Designing a nanobody against a KOW domain protein

A phenylalanine on a loop marks this site on a KOW domain-containing protein from Burkholderiaceae. Acidic residues and tyrosines flank it, and a strand runs nearby. All structures and binding changes here are computed predictions, not measurements.

Target: MQVNTFRTGDKVMVVAKDEFYAYIDGWRGRVGSRDGLPDGYVRVECVDEGIDKQFFVPCDQVALLVGR

Starting nanobody: QVQLQESGGGLVQAGGSLRLSCAASGNIFDITAMGWYRQAPGKERELVAGIGTRGRTTYADSVKGRFTISRDNAKNTVYLQMNSLKPEDTAVYYCAVAILLRGPTISLKIYWGQGTQVTVSS

The predicted pose of the binder on its target:
């Protein structure tokens, strides 16, 4: 299990490893606050075409994106 | 508003088999995956098996070749056939469903059953 080293604001992408997260595989966002998260999870937040999206994703299914 | 009905657990000798079932009902419009996690005493909950709406499956390495997940789409029911059971498989098995929630914020939520005990004696 990857140690959770993400910081709030990090640019990230979901890299699903199981069917529970396959629907959001490849989705991009930023790391949100740790409030209310189970240990080992990351809050991934994004706005896509005016729609807010938020997902609680195991940290081993989230990858940092190099900023551009 | 989402109900998960688990069944099929129990006590079995090593080498034996059990079949778990989980039926989802209620506000289940956008199920994206179903499956099982398990938790043994003193350990963290772990994925056992998952199946997506298109039938793609994922298994934990420790159960590959012994467990088979399947789904009845008409009944929104998922099954776990557990063969060649080992004492290490002893745990509470939780049915899980992933549902896409549509509201002011779109999110993906995992709903959990109450759990069913599986005990494998040597």

Numbering is sequential along each chain, and residues are the nanobody's unless called the target's. Each variant is made from and compared with the parent, the best design so far.

Gly50 in CDR2 grazes target Glu19 and Phe20, while Ile106 in CDR3 rests against target Ile51. How does G50A with I106V stack up against the parent?

Result: Ahead in predicted binding, so it becomes the parent. Ala50 packs against both loop residues, perhaps filling a gap, and Val106 preserves backbone hydrogen bonds to target Asp52 and Gln54. Either edit could be responsible.

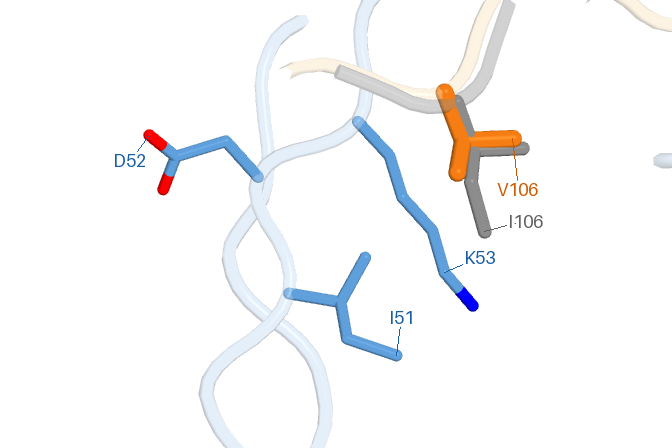
I106V beside target Ile51, Asp52 and Lys53, with the old side chain gray, the new one orange and the target's residues blue. Here and below, any dashes link polar atoms that lie close in one sampled model; the discussion ignores those that don't recur across predictions.

In CDR3, Thr105 lies along target Asp52, Lys53 and Gln54, and Leu108 meets target Ile24 and Phe55. Can I order T105M with L108Y without worrying about losing binding?

Result: No, predicted binding drops. The variant cannot be placed reliably, so contacts cannot show which larger side chain is responsible.

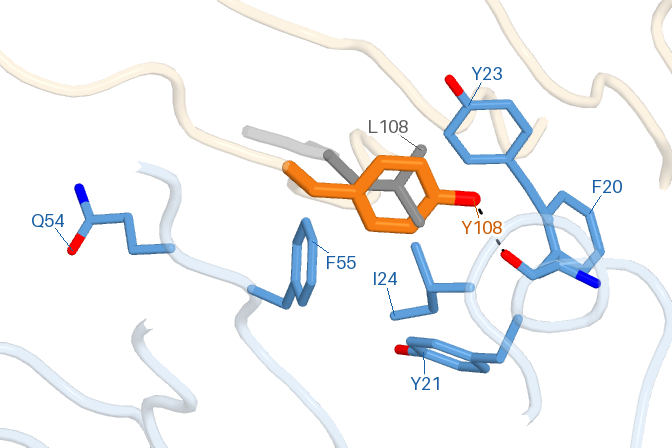
L108Y near target Phe20, Tyr23, Ile24 and Phe55.

Ala96 in CDR3 touches target Phe20, and Thr105 lines the target's strand. What do A96R and T105M mean for binding?

Result: Reduced binding is predicted, with an uncertain pose. Met105 features in both losses, suggesting that its long, flexible chain suits the strand poorly.

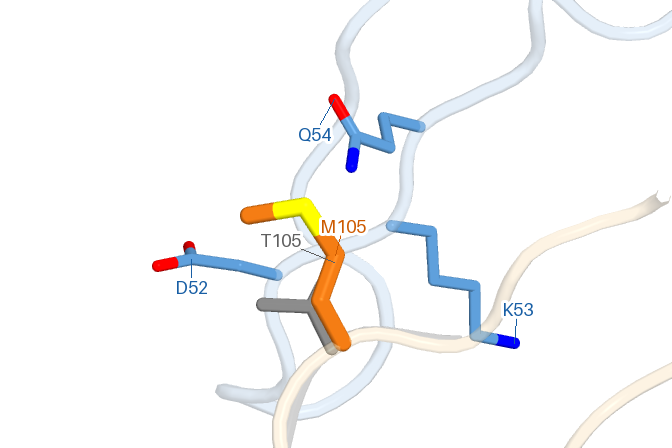
T105M beside target Asp52, Lys53 and Gln54.

Ala33 in CDR1 sits against target Phe20, and Arg102 in CDR3 skims target Tyr23. Would I regret ordering A33L with R102Q?

Result: Probably; predicted binding gets much worse. No dependable pose emerges, though leucine may crowd the target's phenylalanine.

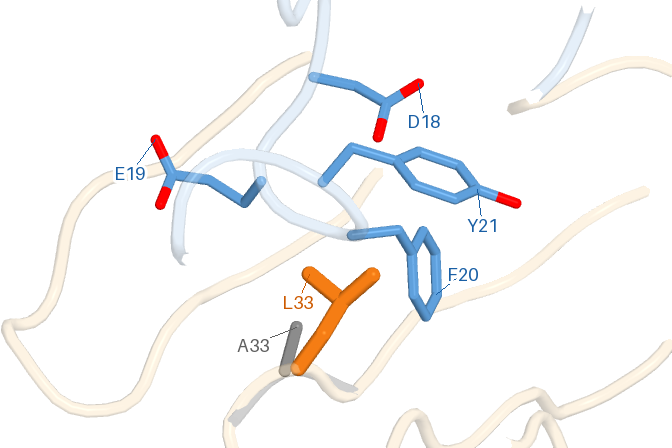
A33L laid onto the parent's pose, near target Glu19 and Phe20.

Arg56 in CDR2 contacts target Glu19, and Ala98 in CDR3 just reaches target Phe20. How does R56K with A98S compare with the parent?

Result: Roughly level in predicted binding, and the parent stays. Both contacts persist, and lysine keeps a positive charge beside the glutamate, which may explain the tolerance.

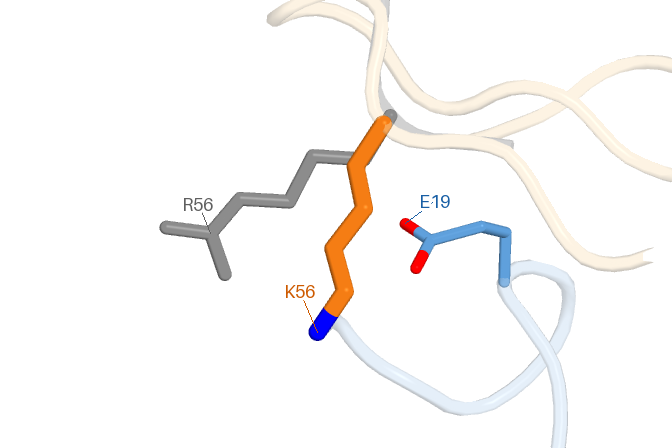
R56K beside target Glu19.

Ala33 and CDR3's Ile110 both press on target Phe20. Can I order A33S with I110L and expect to keep binding?

Result: No, predicted binding falls sharply, and the pose is unresolved. A polar hydroxyl or a differently branched side chain may fit poorly against the ring.

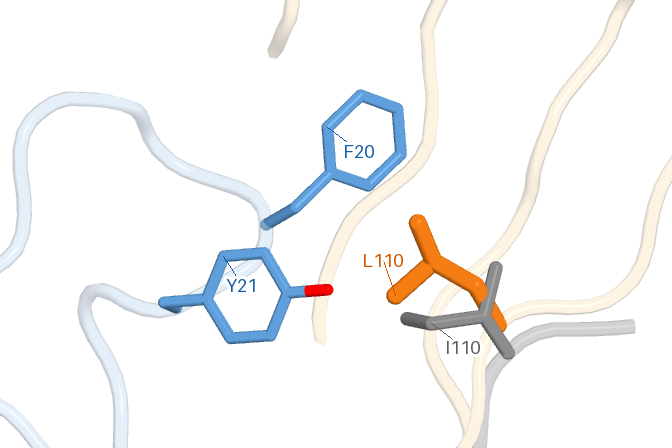
I110L beside target Phe20 and Tyr21.

Leu108 touches target Ile24 and Phe55, and Ile110 touches target Phe20. What is the binding consequence of L108Y with I110V?

Result: Greatly enhanced binding is predicted, and this becomes the parent. Tyr108 packs against target Tyr23, Ile24 and Phe55 and hydrogen-bonds to the backbone of target Phe20, while its own backbone pairs with target Gln54 and Phe56. Val110 meets target Phe20 and Tyr21, and Ser107 gains a hydrogen bond to target Gln54. Tyrosine's ring and hydroxyl seem to tie loop and strand together. Since L108Y loses alongside T105M, it may need the smaller Val110, or methionine may mask its benefit.

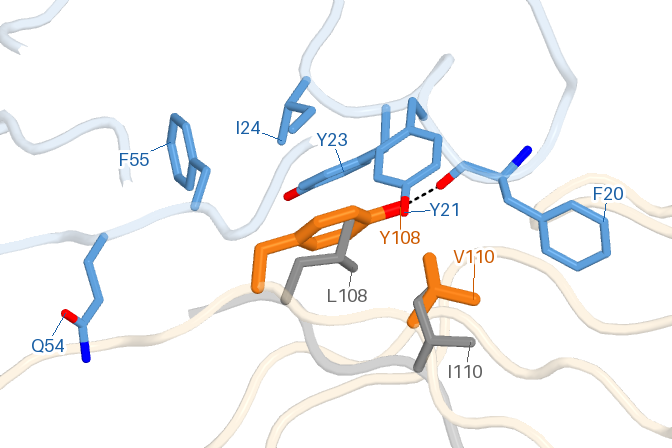
L108Y and I110V among target Phe20, Tyr21, Tyr23, Ile24 and Phe55.

Ala50 rests on target Glu19 and Phe20, and Ala96 on that same ring. Is A50G with A96R something I'd regret ordering?

Result: Probably; modelled binding is far worse. Arg96 forms a salt bridge with target Asp18, but the pose shifts, Gly50 has no stable contact, and Arg56 loses its salt bridge to target Glu19. The new charge pair apparently cannot offset the disruption.

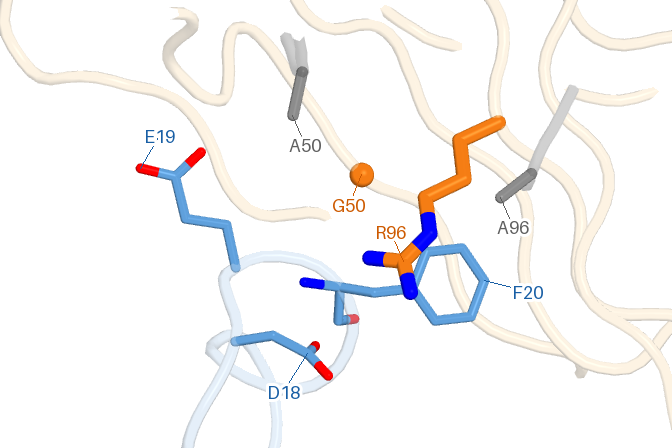
A96R and A50G near target Asp18, Glu19 and Phe20.

Thr32 in CDR1 leans on target Tyr23, and Val97 in CDR3 brushes target Phe20. Where does T32Y with V97L stand against the parent?

Result: Behind it in predicted binding. Leu97 stays peripheral. Tyr32 still meets target Tyr23, but Leu100 no longer does, perhaps displaced by the added ring.

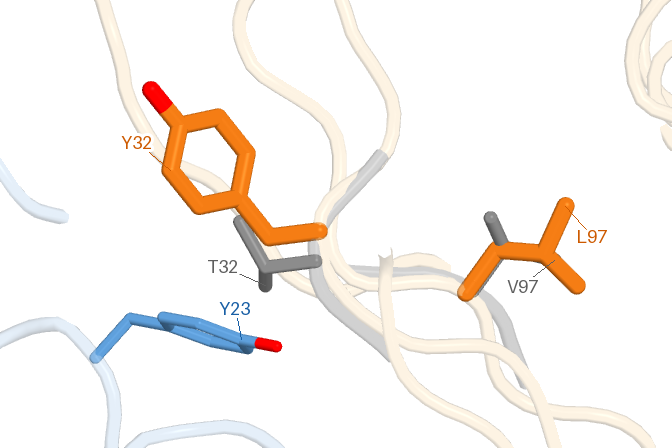
T32Y and V97L with target Tyr23.

Thr32 contacts target Tyr23, and Thr105 spans target Asp52 to Gln54. Is T32I with T105V safe to order, binding-wise?

Result: Yes, binding is expected to hold steady, and the parent stays. Both keep their packing, though Arg56 loses its salt bridge. Isoleucine and valine branch like threonine, so shape may matter more here than the hydroxyl.

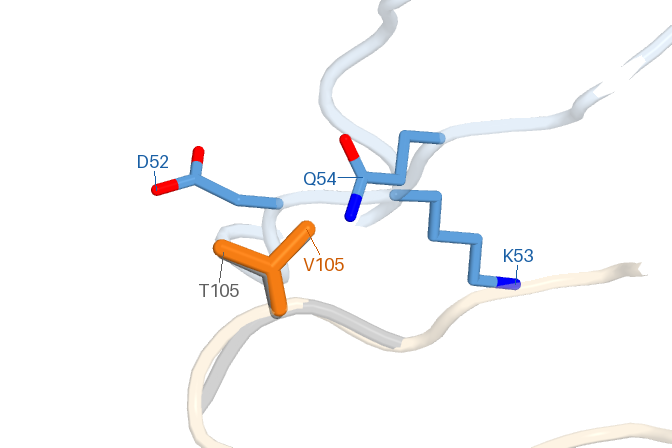
T105V beside target Asp52, Lys53 and Gln54.

Met34 in CDR1 scarcely reaches target Phe20, while Ala50 sits against target Glu19 and Phe20. What do M34Y and A50N do to binding?

Result: They reduce it in the prediction. Both positions keep their contacts, while Val106 loses touch with target Ile51. The local contacts offer no clear explanation.

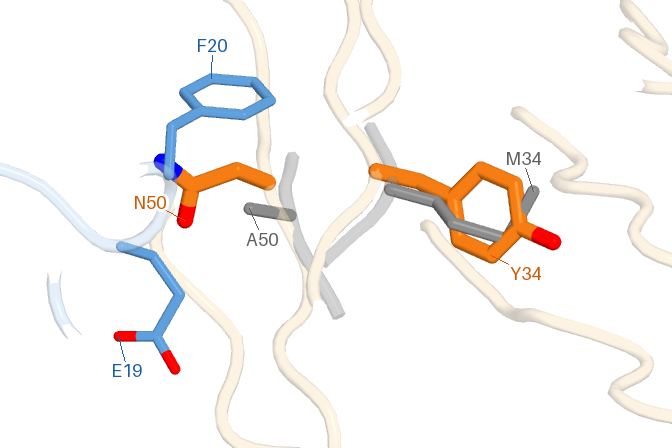
A50N and M34Y near target Glu19 and Phe20.

Ala96 touches target Phe20, and Lys109 in CDR3 lies on target Phe56. Would I regret choosing A96L with K109I?

Result: No, predicted binding improves, and both edits join the parent. Leu96 and Ile109 keep the same partners. Hydrophobic side chains plausibly cover these rings better, though neither edit is tested alone.

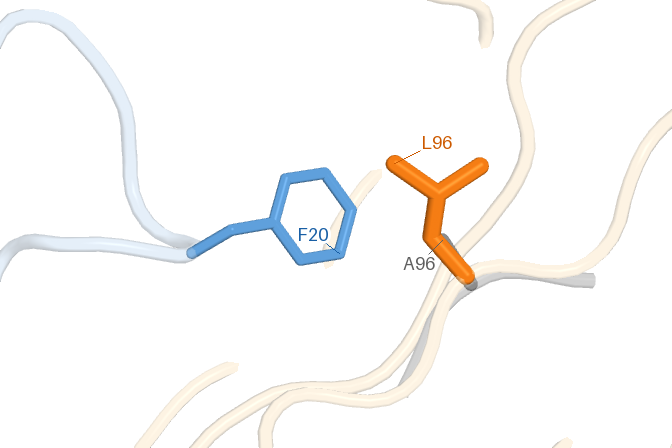
A96L beside target Phe20.

Val106 rests on target Ile51, and Tyr108 links the target's loop and strand. How does V106I with Y108Q stack up against the parent?

Result: Far behind in predicted binding, with no reliable placement. Ile106 makes the same contacts as valine in the starting design, so losing the aromatic ring is the likelier cause.

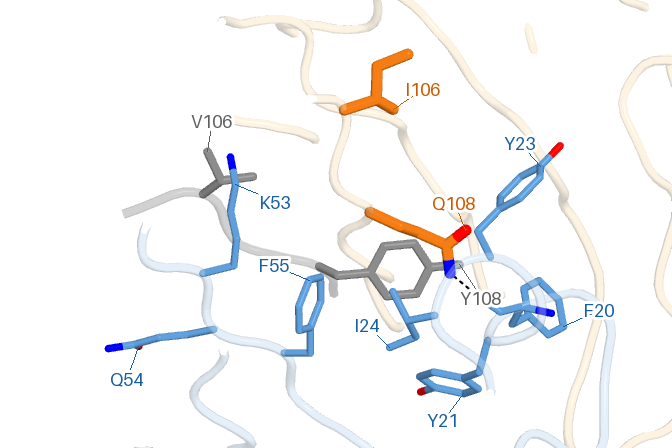
Y108Q and V106I near target Phe20, Tyr23, Ile24 and Phe55.

Pro104 in CDR3 grazes target Ile51 and Asp52, and Val110 sits against target Phe20 and Tyr21. Can I order P104S with V110L without risking binding?

Result: No, predicted binding drops steeply. Ser104 makes no lasting contact, and Leu110 keeps both partners, so contacts explain little. Proline may brace CDR3, or leucine may fit poorly.

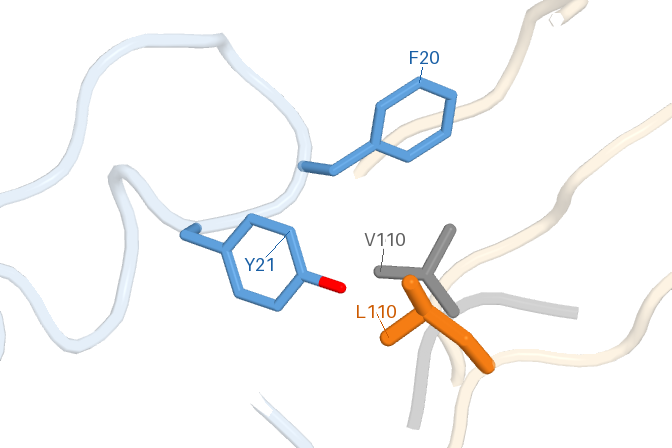
V110L beside target Phe20 and Tyr21.

Tyr108 nestles among target Tyr23, Ile24 and Phe55, with Val110 on target Phe20 and Tyr21. How do Y108R and V110W affect binding?

Result: Greatly reduced binding is predicted, without a trustworthy pose. A charge in the hydrophobic patch, tryptophan's bulk, or both could be the cause.

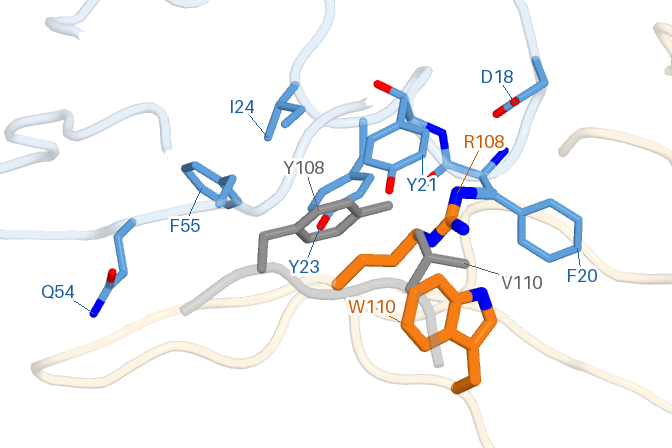
Y108R and V110W near target Phe20, Tyr21, Ile24 and Phe55.

Thr58 in CDR2 lightly touches target Glu19, and Leu96 lies against target Phe20. Would I regret ordering T58I with L96K?

Result: Not really; predicted binding is about unchanged, and the parent stays. Ile58 now packs against target Glu19. Lys96 still meets the ring, its hydrocarbon stem perhaps standing in for leucine.

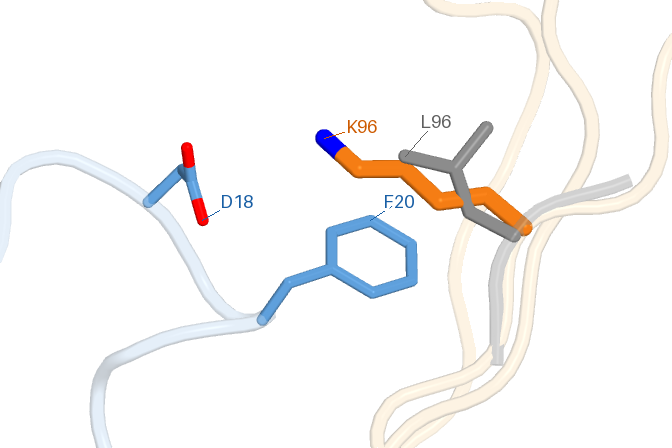
L96K near target Asp18 and Phe20.

The best design carries G50A, A96L, I106V, L108Y, K109I and I110V. Its interface is confidently modelled, and its predicted binding is far better than the starting nanobody's.

Final nanobody: QVQLQESGGGLVQAGGSLRLSCAASGNIFDITAMGWYRQAPGKERELVAAIGTRGRTTYADSVKGRFTISRDNAKNTVYLQMNSLKPEDTAVYYCLVAILLRGPTVSYIVYWGQGTQVTVSS

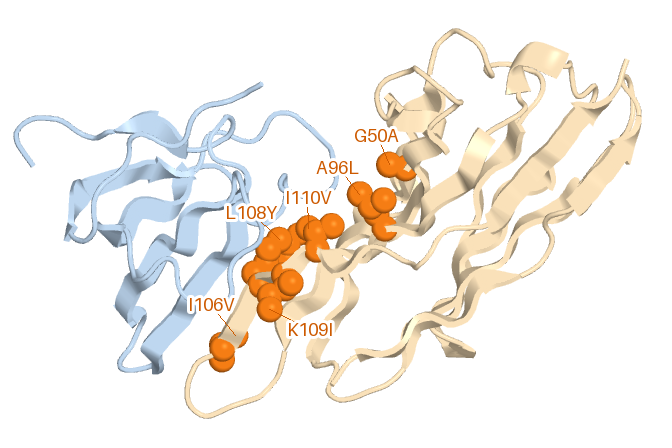
The final complex, with the target pale blue, the nanobody pale orange and the changed side chains as orange spheres.

The predictions favor a snug, largely hydrophobic cradle for target Phe20: alanines at 33, 50 and 98, Tyr37, compact Val110, and Leu96, where lysine also appears tolerated. They favor Tyr108 between the target's loop and strand, with backbone hydrogen bonds from 106 and 108, threonine or valine at 105, and hydrophobic Ile109 on target Phe56.

They disfavor variants that replace Ala33, Ala50, Pro104 or Tyr108, or that carry Tyr32, Arg96, Met105, Leu110 or Trp110. Because every variant pairs two edits, these preferences for single positions remain inferences.